Scientist: The target is a DUF3850 domain-containing protein from Lonsdalea, possibly one domain of it.
Target sequence: MTVRIHQMKMSSACFNAVELGKQRAVPVDGELGCEVGDVLSLREWSIGSNFSGRECAAVITHILIVSDILPMSGNKIPDYWVMLSIRPLTKTQLVEYVLNGGGE
Starting binder, a nanobody: QVQLVESGGGLVQPGGRLRLSCAASGFNFRLSDMQWYRQSPGTERELVAAILHGPFPADYGDSVKGRFTISRDNAKTTVYLEMNSLKPEDTATYYCSADQFDKEYWGRGTQVTVSS

Backbone model:
């Protein structure tokens, strides 16, 4: 079985918060088709530095459809946003996760 | 069949304003990272503004920060560059670009000339 990997650019502030385990949720466009057990590959990026070379991985543990928790009227958030709950993986943990075909 | 068509360029005086548009078709615009580049003759292309897909803030090059604003309209599959307080140094061909990690697309460019 093949683990699905989704690449994302991420600003330095957000990248640091995720890498340190402070930010455990990432909003994305639901059209990406993320599923529980997929991996996010987060790559630090800015106009000034392009890709810094820093990256980290996280497994998706839960998906919240944002419109399910918001009032129907007056809602300005697109109904296709989802919030991904994530668990960061070390490089060793990522390798093990991929070799085992996932497991969440 | 991918198309990126820039428009809105022209000749303006220093301190002036322009709004560039880039109409996109033939690819998944909503999942693309959109950028504006510029290039003057004899120089390398400079990335001046970027707006990623998803709910992330735009980013700007230091030379334009505070003067330029990038935005996107996913329903119209169009990206914009609002240019204020234009300087002669902003004279360049401006290119719209789309990045999907595995594929990069470019428009033909629109000329902006800032001269008195």
């Amino acid at each position: 079985m093949t683990v699905r990997i989704h690449q994302m650019k991420m600003s330095s502030a957000c990248f640091n918060a995720v890498e340190l385990g402070k930010q455990r949720a990432v909003p994305v466009d639901g059209e990406l088709g993320c599923e529980v057990g997929d991996v996010l590959s987060l790559r630090e990026w800015s106009i000034g530095s392009n890709f810094s070379g820093r990256e980290c991985a996280a497994v998706i543990t839960h998906i919240l459809i944002v419109s399910d928790i918001l009032p129907m009227s007056g809602n300005k958030i697109p109904d296709y946003w989802v919030m991904l709950s994530i668990r960061p993986l070390t490089k060793t943990q990522l390798v093990e996760y991929v070799l085992n075909g996932g497991g969440e | 069949q991918v198309q990126l068509v820039e428009s809105g360029g022209g000749l303006v005086q220093p301190g002036g304003r322009l709004r560039l548009s880039c109409a996109a078709s033939g690819f998944n615009f909503r999942l693309s990272d959109m950028q504006w580049y510029r290039q003057s003759p004899g120089t390398e292309r400079e990335l001046v503004a970027a707006i990623l897909h998803g709910p992330f803030p735009a980013d700007y090059g230091d030379s334009v920060k505070g003067r330029f604003t990038i935005s996107r309209d996913n329903a119209k599959t169009t990206v914009y560059l609002e240019m204020n307080s234009l300087k002669p140094e902003d004279t360049a061909t401006y290119y719209c670009s789309a990045d999907q990690f595995d594929k990069e697309y470019w428009g033909r460019g629109t000329q902006v000339t800032v001269s008195s």
Both the structures and the verdicts on binding discussed here are computed; none of them is a laboratory measurement.

Scientist: The first step is N28G, counting residues straight along the chain. Asn28 sits in the binder's CDR1 and makes only slight contact with the target's Glu31. In short, what is the expected effect of N28G on binding?

Colleague: It is expected to diminish binding, and by a wide margin, so the starting design stays the running best. Gly28 has no lasting contact with the target. The swap removes a polar side chain near an acidic residue, which may matter, but so slight a contact doesn't explain so large a drop.

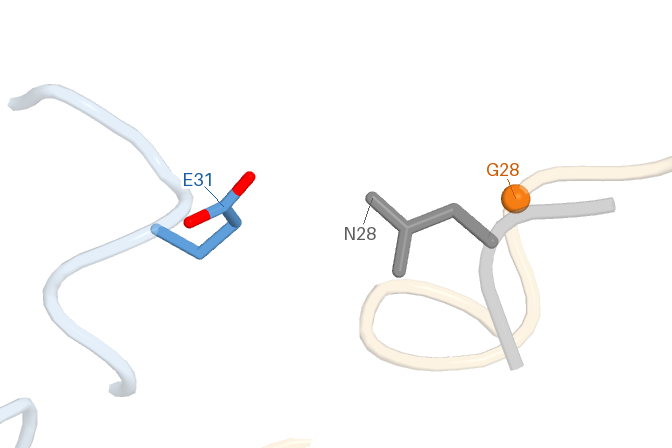
Close-up of N28G, with the old side chain in gray, the new one in orange and the target's Glu31 in blue. Only one of the repeated predictions is pictured each time, with dashes for its possible hydrogen bonds; the text goes by what most predictions agree on, which may be fewer bonds.

Scientist: Same position, different side chain: N28F, again replacing the Asn28 that grazes the target's Glu31. Suppose it were introduced into the binder. What would happen to its binding?

Colleague: It would probably weaken a great deal, according to the predictions, and Asn28 stays. The model can't place this variant reliably, so there are no new contacts to read. One plausible reason is that a large, greasy ring suits the surroundings of a charged Glu31 less well than a polar amide does.

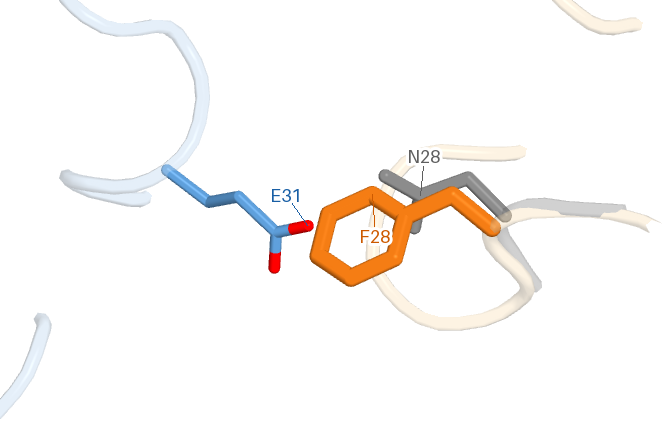
Close-up of N28F, with the variant laid onto the earlier design's pose beside the target's Glu31.

Scientist: Next is D99E, in CDR3. The binder's Asp99 forms a salt bridge with the target's Lys9. Does D99E reduce how well the binder holds onto the target?

Colleague: No, the predicted hold is about the same, and since it isn't an improvement, Asp99 is kept. Glu99 still forms the salt bridge with Lys9, while the binder's Phe101 gives up its packing against Gln7, Met8 and Lys9. The preserved negative charge probably accounts for the small overall change.

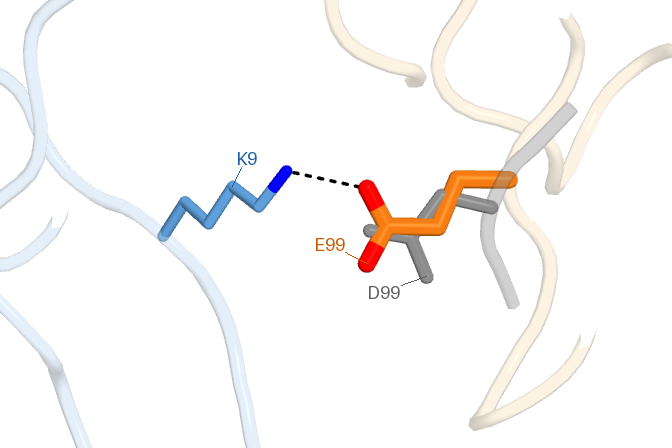
Close-up of D99E beside the target's Lys9.

Scientist: Now H53M, in CDR2. His53 only brushes the target's Leu32. Does the H53M variant lose affinity for the target?

Colleague: No, it is predicted to gain affinity, clearly enough to become the running best, so Met53 is carried forward. Met53 now rests against the target's Met8, and the neighboring Leu52 picks up Trp45. The binder's Leu31 loses its contact with Asp29. A flexible, nonpolar side chain probably suits Met8 better than a polar imidazole does.

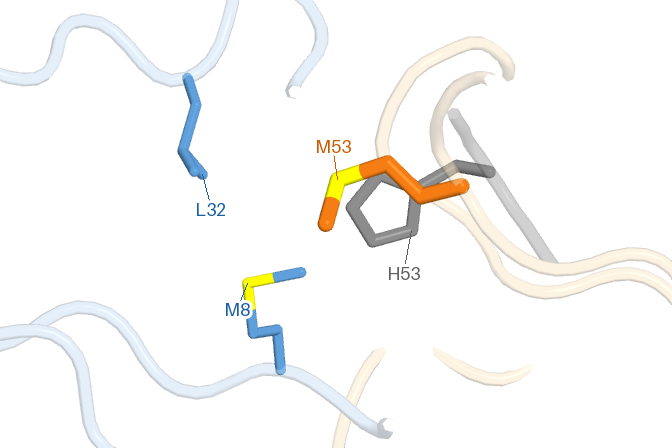
Close-up of H53M with the target's Met8 and Leu32.

Scientist: On top of Met53 comes D33L, in CDR1. Asp33 packs against the target's Lys9 and forms a salt bridge with it. Is D33L likely to hurt the interaction with the target?

Colleague: Yes, the predictions say it likely hurts it badly, so Asp33 stays. The variant has no reliable modelled placement, and its contacts can't be read. The likely reason is charge: leucine can't form a salt bridge with Lys9.

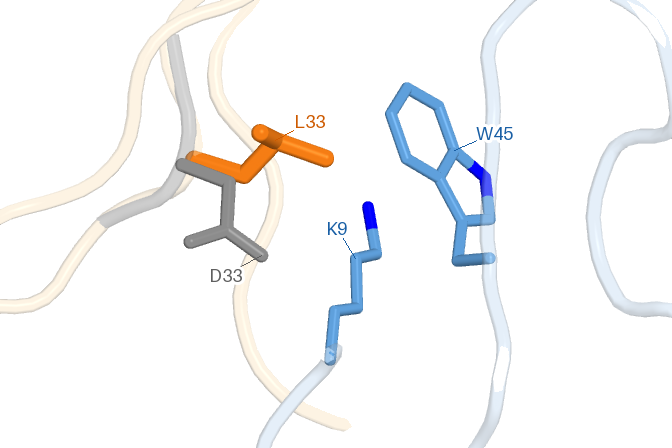
Close-up of D33L, with the variant laid onto the earlier design's pose near the target's Lys9 and Trp45.

Scientist: The next step is F56L, in CDR2, where Phe56 packs against the target's Met8. What is the expected effect of F56L on binding?

Colleague: It is expected to diminish binding, a plain loss but not a drastic one, and Phe56 remains in the running best. Leu56 has only faint contact with Met8 and Lys9. Elsewhere, the binder's Pro55 gains Val28 and Phe101 loses Arg43. In this version of the design, the weaker packing at 56 may be part of the cost.

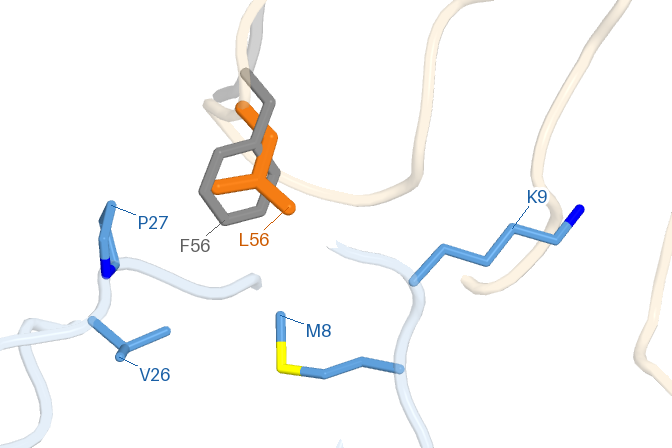
Close-up of F56L with the target's Met8, Lys9, Val26 and Pro27.

Scientist: And F56I, at the same spot, replacing the same packing against Met8? Suppose it were introduced. What would happen to binding?

Colleague: It would probably weaken, again plainly, by prediction, and Phe56 stays. Ile56 skims Lys9 and no longer packs on Met8. Arg30 gains a salt bridge with the target's Glu31, yet that doesn't rescue the design. As with leucine, lost packing is a possible reason in this version, not a proven one.

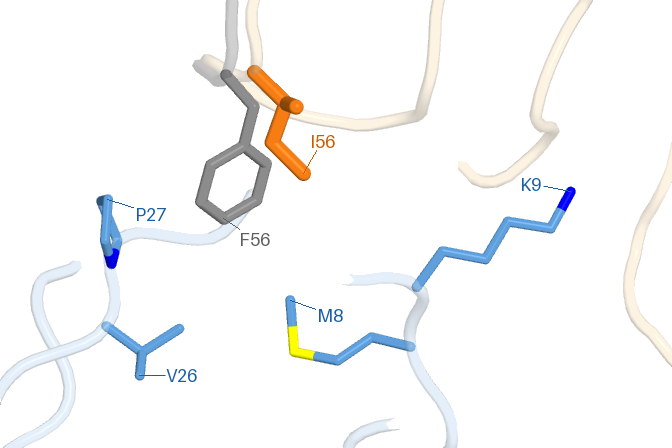
Close-up of F56I with the target's Met8, Lys9, Val26 and Pro27.

Scientist: Then A50V, also in CDR2. Ala50 packs against the target's Trp45 and Ile47. Does A50V reduce how well the binder holds on?

Colleague: Yes, the predicted hold is reduced, so Ala50 is kept. Val50 touches the same two residues. Asn28 even gains a hydrogen bond to Glu31, and Arg30 a salt bridge with it, while Leu52 loses Trp45. The contacts don't settle why this is worse; the extra bulk of valine may disturb its neighbors.

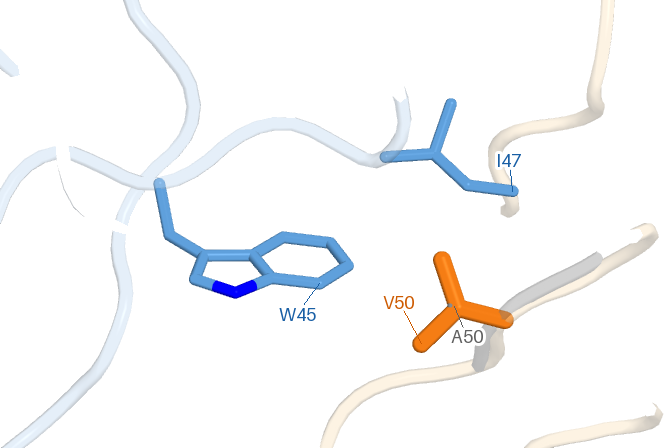
Close-up of A50V with the target's Trp45 and Ile47.

Scientist: Leu52, in CDR2, packs against the target's Lys9 and Trp45. The swap is L52F. Does the variant lose affinity for the target?

Colleague: Yes, affinity is predicted to be lost, by a plain margin, and Leu52 stays in the running best. Phe52 keeps both of those contacts, and Phe56 adds one with Val26. However, the binder's Asp33 and Phe101 no longer pack against Lys9. The larger ring may be crowding that area, though that is only an inference.

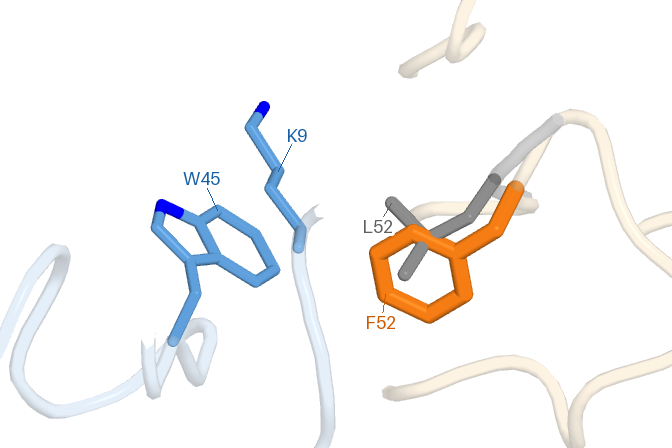
Close-up of L52F with the target's Lys9 and Trp45.

Scientist: Back to CDR1 for R30L. In the running best, Arg30 packs against the target's Asp29 and Tyr80 and forms a salt bridge with Asp29. Is R30L likely to hurt the interaction?

Colleague: Yes, it likely hurts it severely, on the model's evidence, and Arg30 is retained. The variant can't be placed with any confidence, so its contacts stay unknown. Leucine has no positive charge to offer Asp29, which is the simplest explanation.

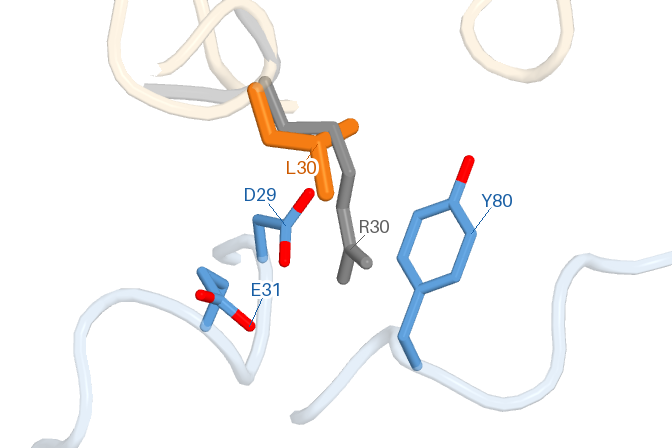
Close-up of R30L, with the variant laid onto the earlier design's pose near the target's Asp29, Glu31 and Tyr80.

Scientist: The next swap is G54L, in CDR2. Gly54 has no lasting contact with the target. What is the expected effect of G54L on binding?

Colleague: It is expected to enhance binding, and plainly. It becomes the running best, with Leu54 joining Met53. Leu54 packs against the target's Met8 and Met10. Around it, Arg30 adds a salt bridge with Glu31, Leu31 regains Asp29, and Phe56 trades Met8 for Cys14; Asp33 loses its packing on Lys9. A nonpolar side chain beside two methionines is a likely source of the gain.

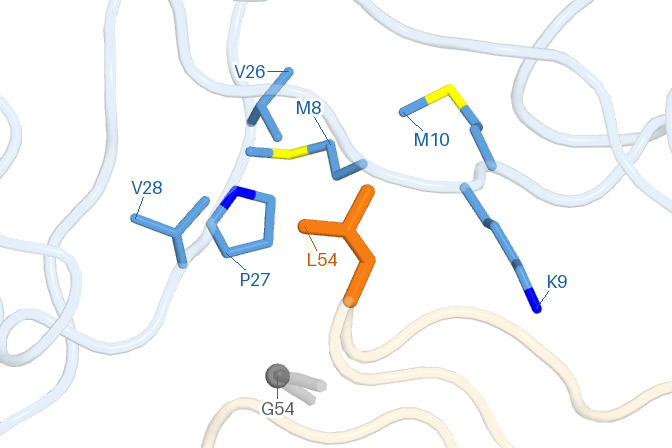
Close-up of G54L with the target's Met8, Lys9, Met10, Val26, Pro27 and Val28.

Scientist: With Leu54 in place, Leu52 packs against the target's Lys9, Met10 and Trp45. Suppose L52A were introduced into the binder. What would happen to its binding?

Colleague: It would probably weaken greatly, the predictions suggest, so Leu52 stays. No trustworthy placement emerges for the variant. Alanine is much smaller than leucine, so it probably can't fill the same space between those residues.

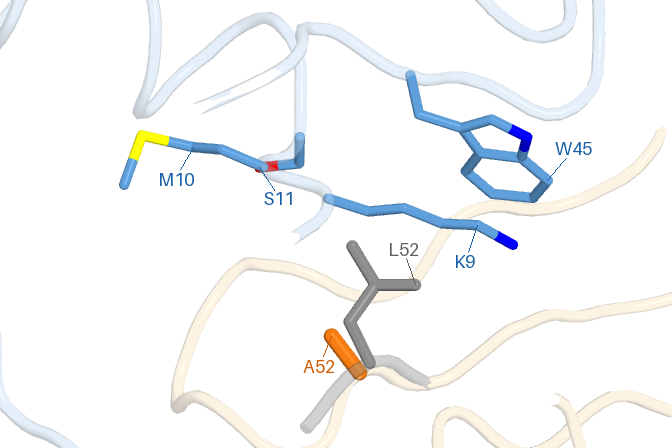
Close-up of L52A, with the variant laid onto the earlier design's pose near the target's Lys9, Met10, Ser11 and Trp45.

Scientist: Now R30I. Arg30 currently packs against the target's Asp29 and Tyr80 and forms salt bridges with Asp29 and Glu31. Does R30I reduce how well the binder holds onto the target?

Colleague: Yes, the predicted hold is much reduced, and Arg30 remains. Ile30 packs against Glu31 and Leu32 instead. Further off, Pro55 loses Pro27, and Phe56 loses Met10 and Cys14. Isoleucine still makes contact but carries no charge, so the missing salt bridges are the likely problem.

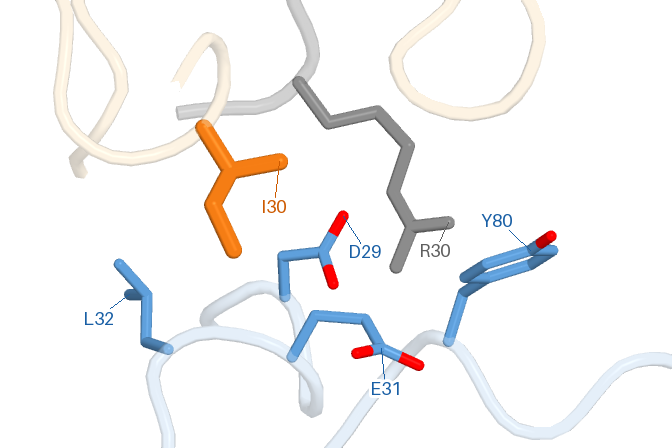
Close-up of R30I with the target's Asp29, Glu31, Leu32 and Tyr80.

Scientist: L52Y is next, replacing the Leu52 that packs against Lys9, Met10 and Trp45. Does this variant lose affinity for the target?

Colleague: Yes, a large loss of affinity is predicted, and Leu52 is kept. The modelled placement is too uncertain to give contacts. Tyrosine is bulkier than leucine and adds a polar hydroxyl, and either feature could be unwelcome here.

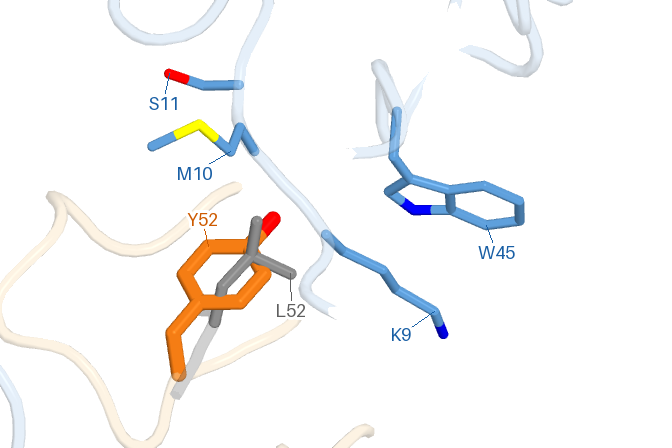
Close-up of L52Y with the target's Lys9, Met10, Ser11 and Trp45.

Scientist: And L52V, a smaller change to the same Leu52 and its three contacts? Is it likely to hurt the interaction with the target?

Colleague: Yes, it likely hurts it, and heavily, by prediction; Leu52 stays. Val52 keeps Lys9 but loses Met10 and Trp45. Asp33 regains packing on Lys9, while Leu54 lets go of Met10. Valine is shorter than leucine, which probably explains the lost reach.

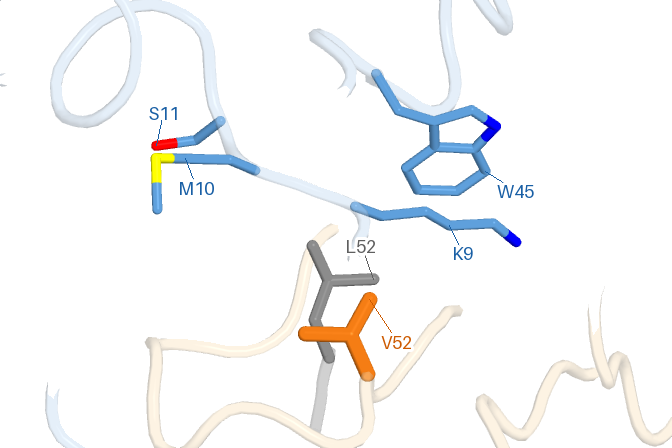
Close-up of L52V with the target's Lys9, Met10, Ser11 and Trp45.

Scientist: The next step is R30Q, which replaces Arg30 and its salt bridges with Asp29 and Glu31 by a polar, uncharged side chain. What is the expected effect on binding?

Colleague: It is expected to diminish binding strongly, so Arg30 stays. Gln30 finds no stable partner on the target, and the binder's Phe101 loses Gln7. Polarity alone doesn't seem to be enough; the positive charge is probably what matters.

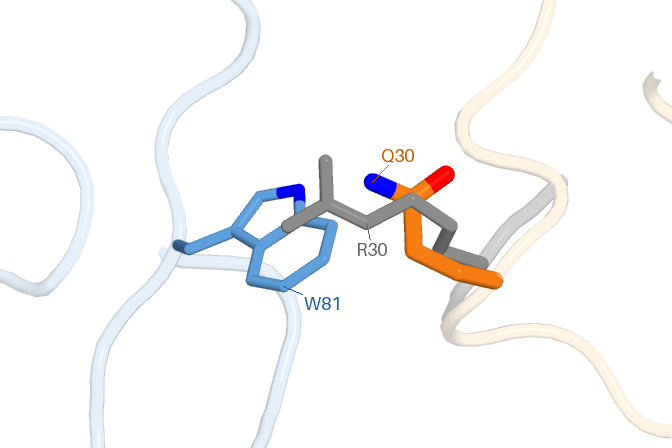
Close-up of R30Q, with the old binder laid onto the new pose near the target's Trp81.

Scientist: Then F56G. In the running best, Phe56 packs against the target's Met10, Cys14 and Pro27. Suppose F56G were introduced. What would happen to binding?

Colleague: It would likely improve, plainly, by prediction, and Gly56 enters the running best. Gly56 itself only skims Cys14. Nearby, though, Leu52 gains Ser11, Leu54 gains Val26, and Pro57 gains Ala13. Removing the bulky ring may let these neighbors sit closer. Leucine and isoleucine fared worse here, but they were tried before Leu54 was present, so the comparison isn't direct.

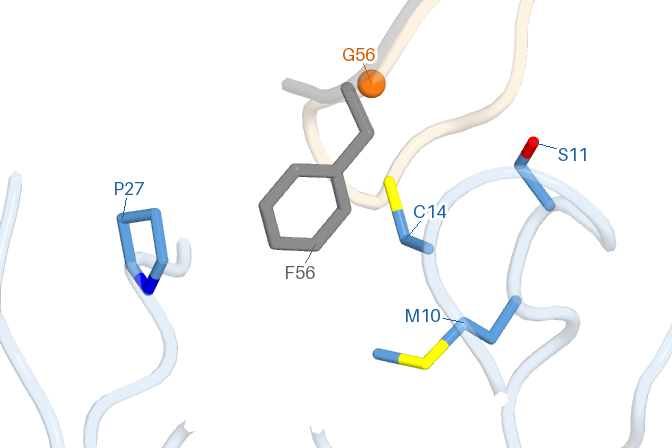
Close-up of F56G with the target's Met10, Ser11, Cys14 and Pro27.

Scientist: So which design ends up as the overall best?

Colleague: The one carrying H53M + G54L + F56G, predicted to be far better than the start.
Final binder: QVQLVESGGGLVQPGGRLRLSCAASGFNFRLSDMQWYRQSPGTERELVAAILMLPGPADYGDSVKGRFTISRDNAKTTVYLEMNSLKPEDTATYYCSADQFDKEYWGRGTQVTVSS

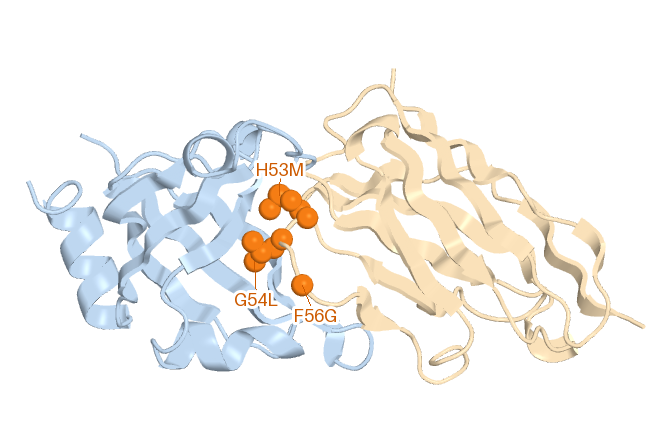
The whole final complex, with the target in pale blue, the binder in pale orange and the side chains that differ from the start as orange spheres.

Scientist: What does this target want from a binder, then?

Colleague: The predictions favor matched charges around a nonpolar center. At 30, they favor arginine facing the target's Asp29 and Glu31: leucine, isoleucine and glutamine all do far worse. Facing Lys9, they favor an acid at 33, though only leucine is tested there, and at 99, where aspartate and glutamate come out about equal.

In CDR2, leucine is the best choice tried at 52; alanine, valine and tyrosine are far worse, and phenylalanine is worse. Nonpolar side chains at 53 and 54 suit Met8 and Met10. Alanine at 50 is favored over valine, and Asn28 over glycine or phenylalanine, for reasons the contacts leave open.

Position 56 depends on context: glycine helps once Leu54 is there, and nobody can say from these steps whether it would help without it. Leu47, Pro55, Asp59 and Phe101 also touch the target in the final model, but no swap tests them. What to avoid, then, is neutralizing Arg30 or Asp33, or resizing Leu52.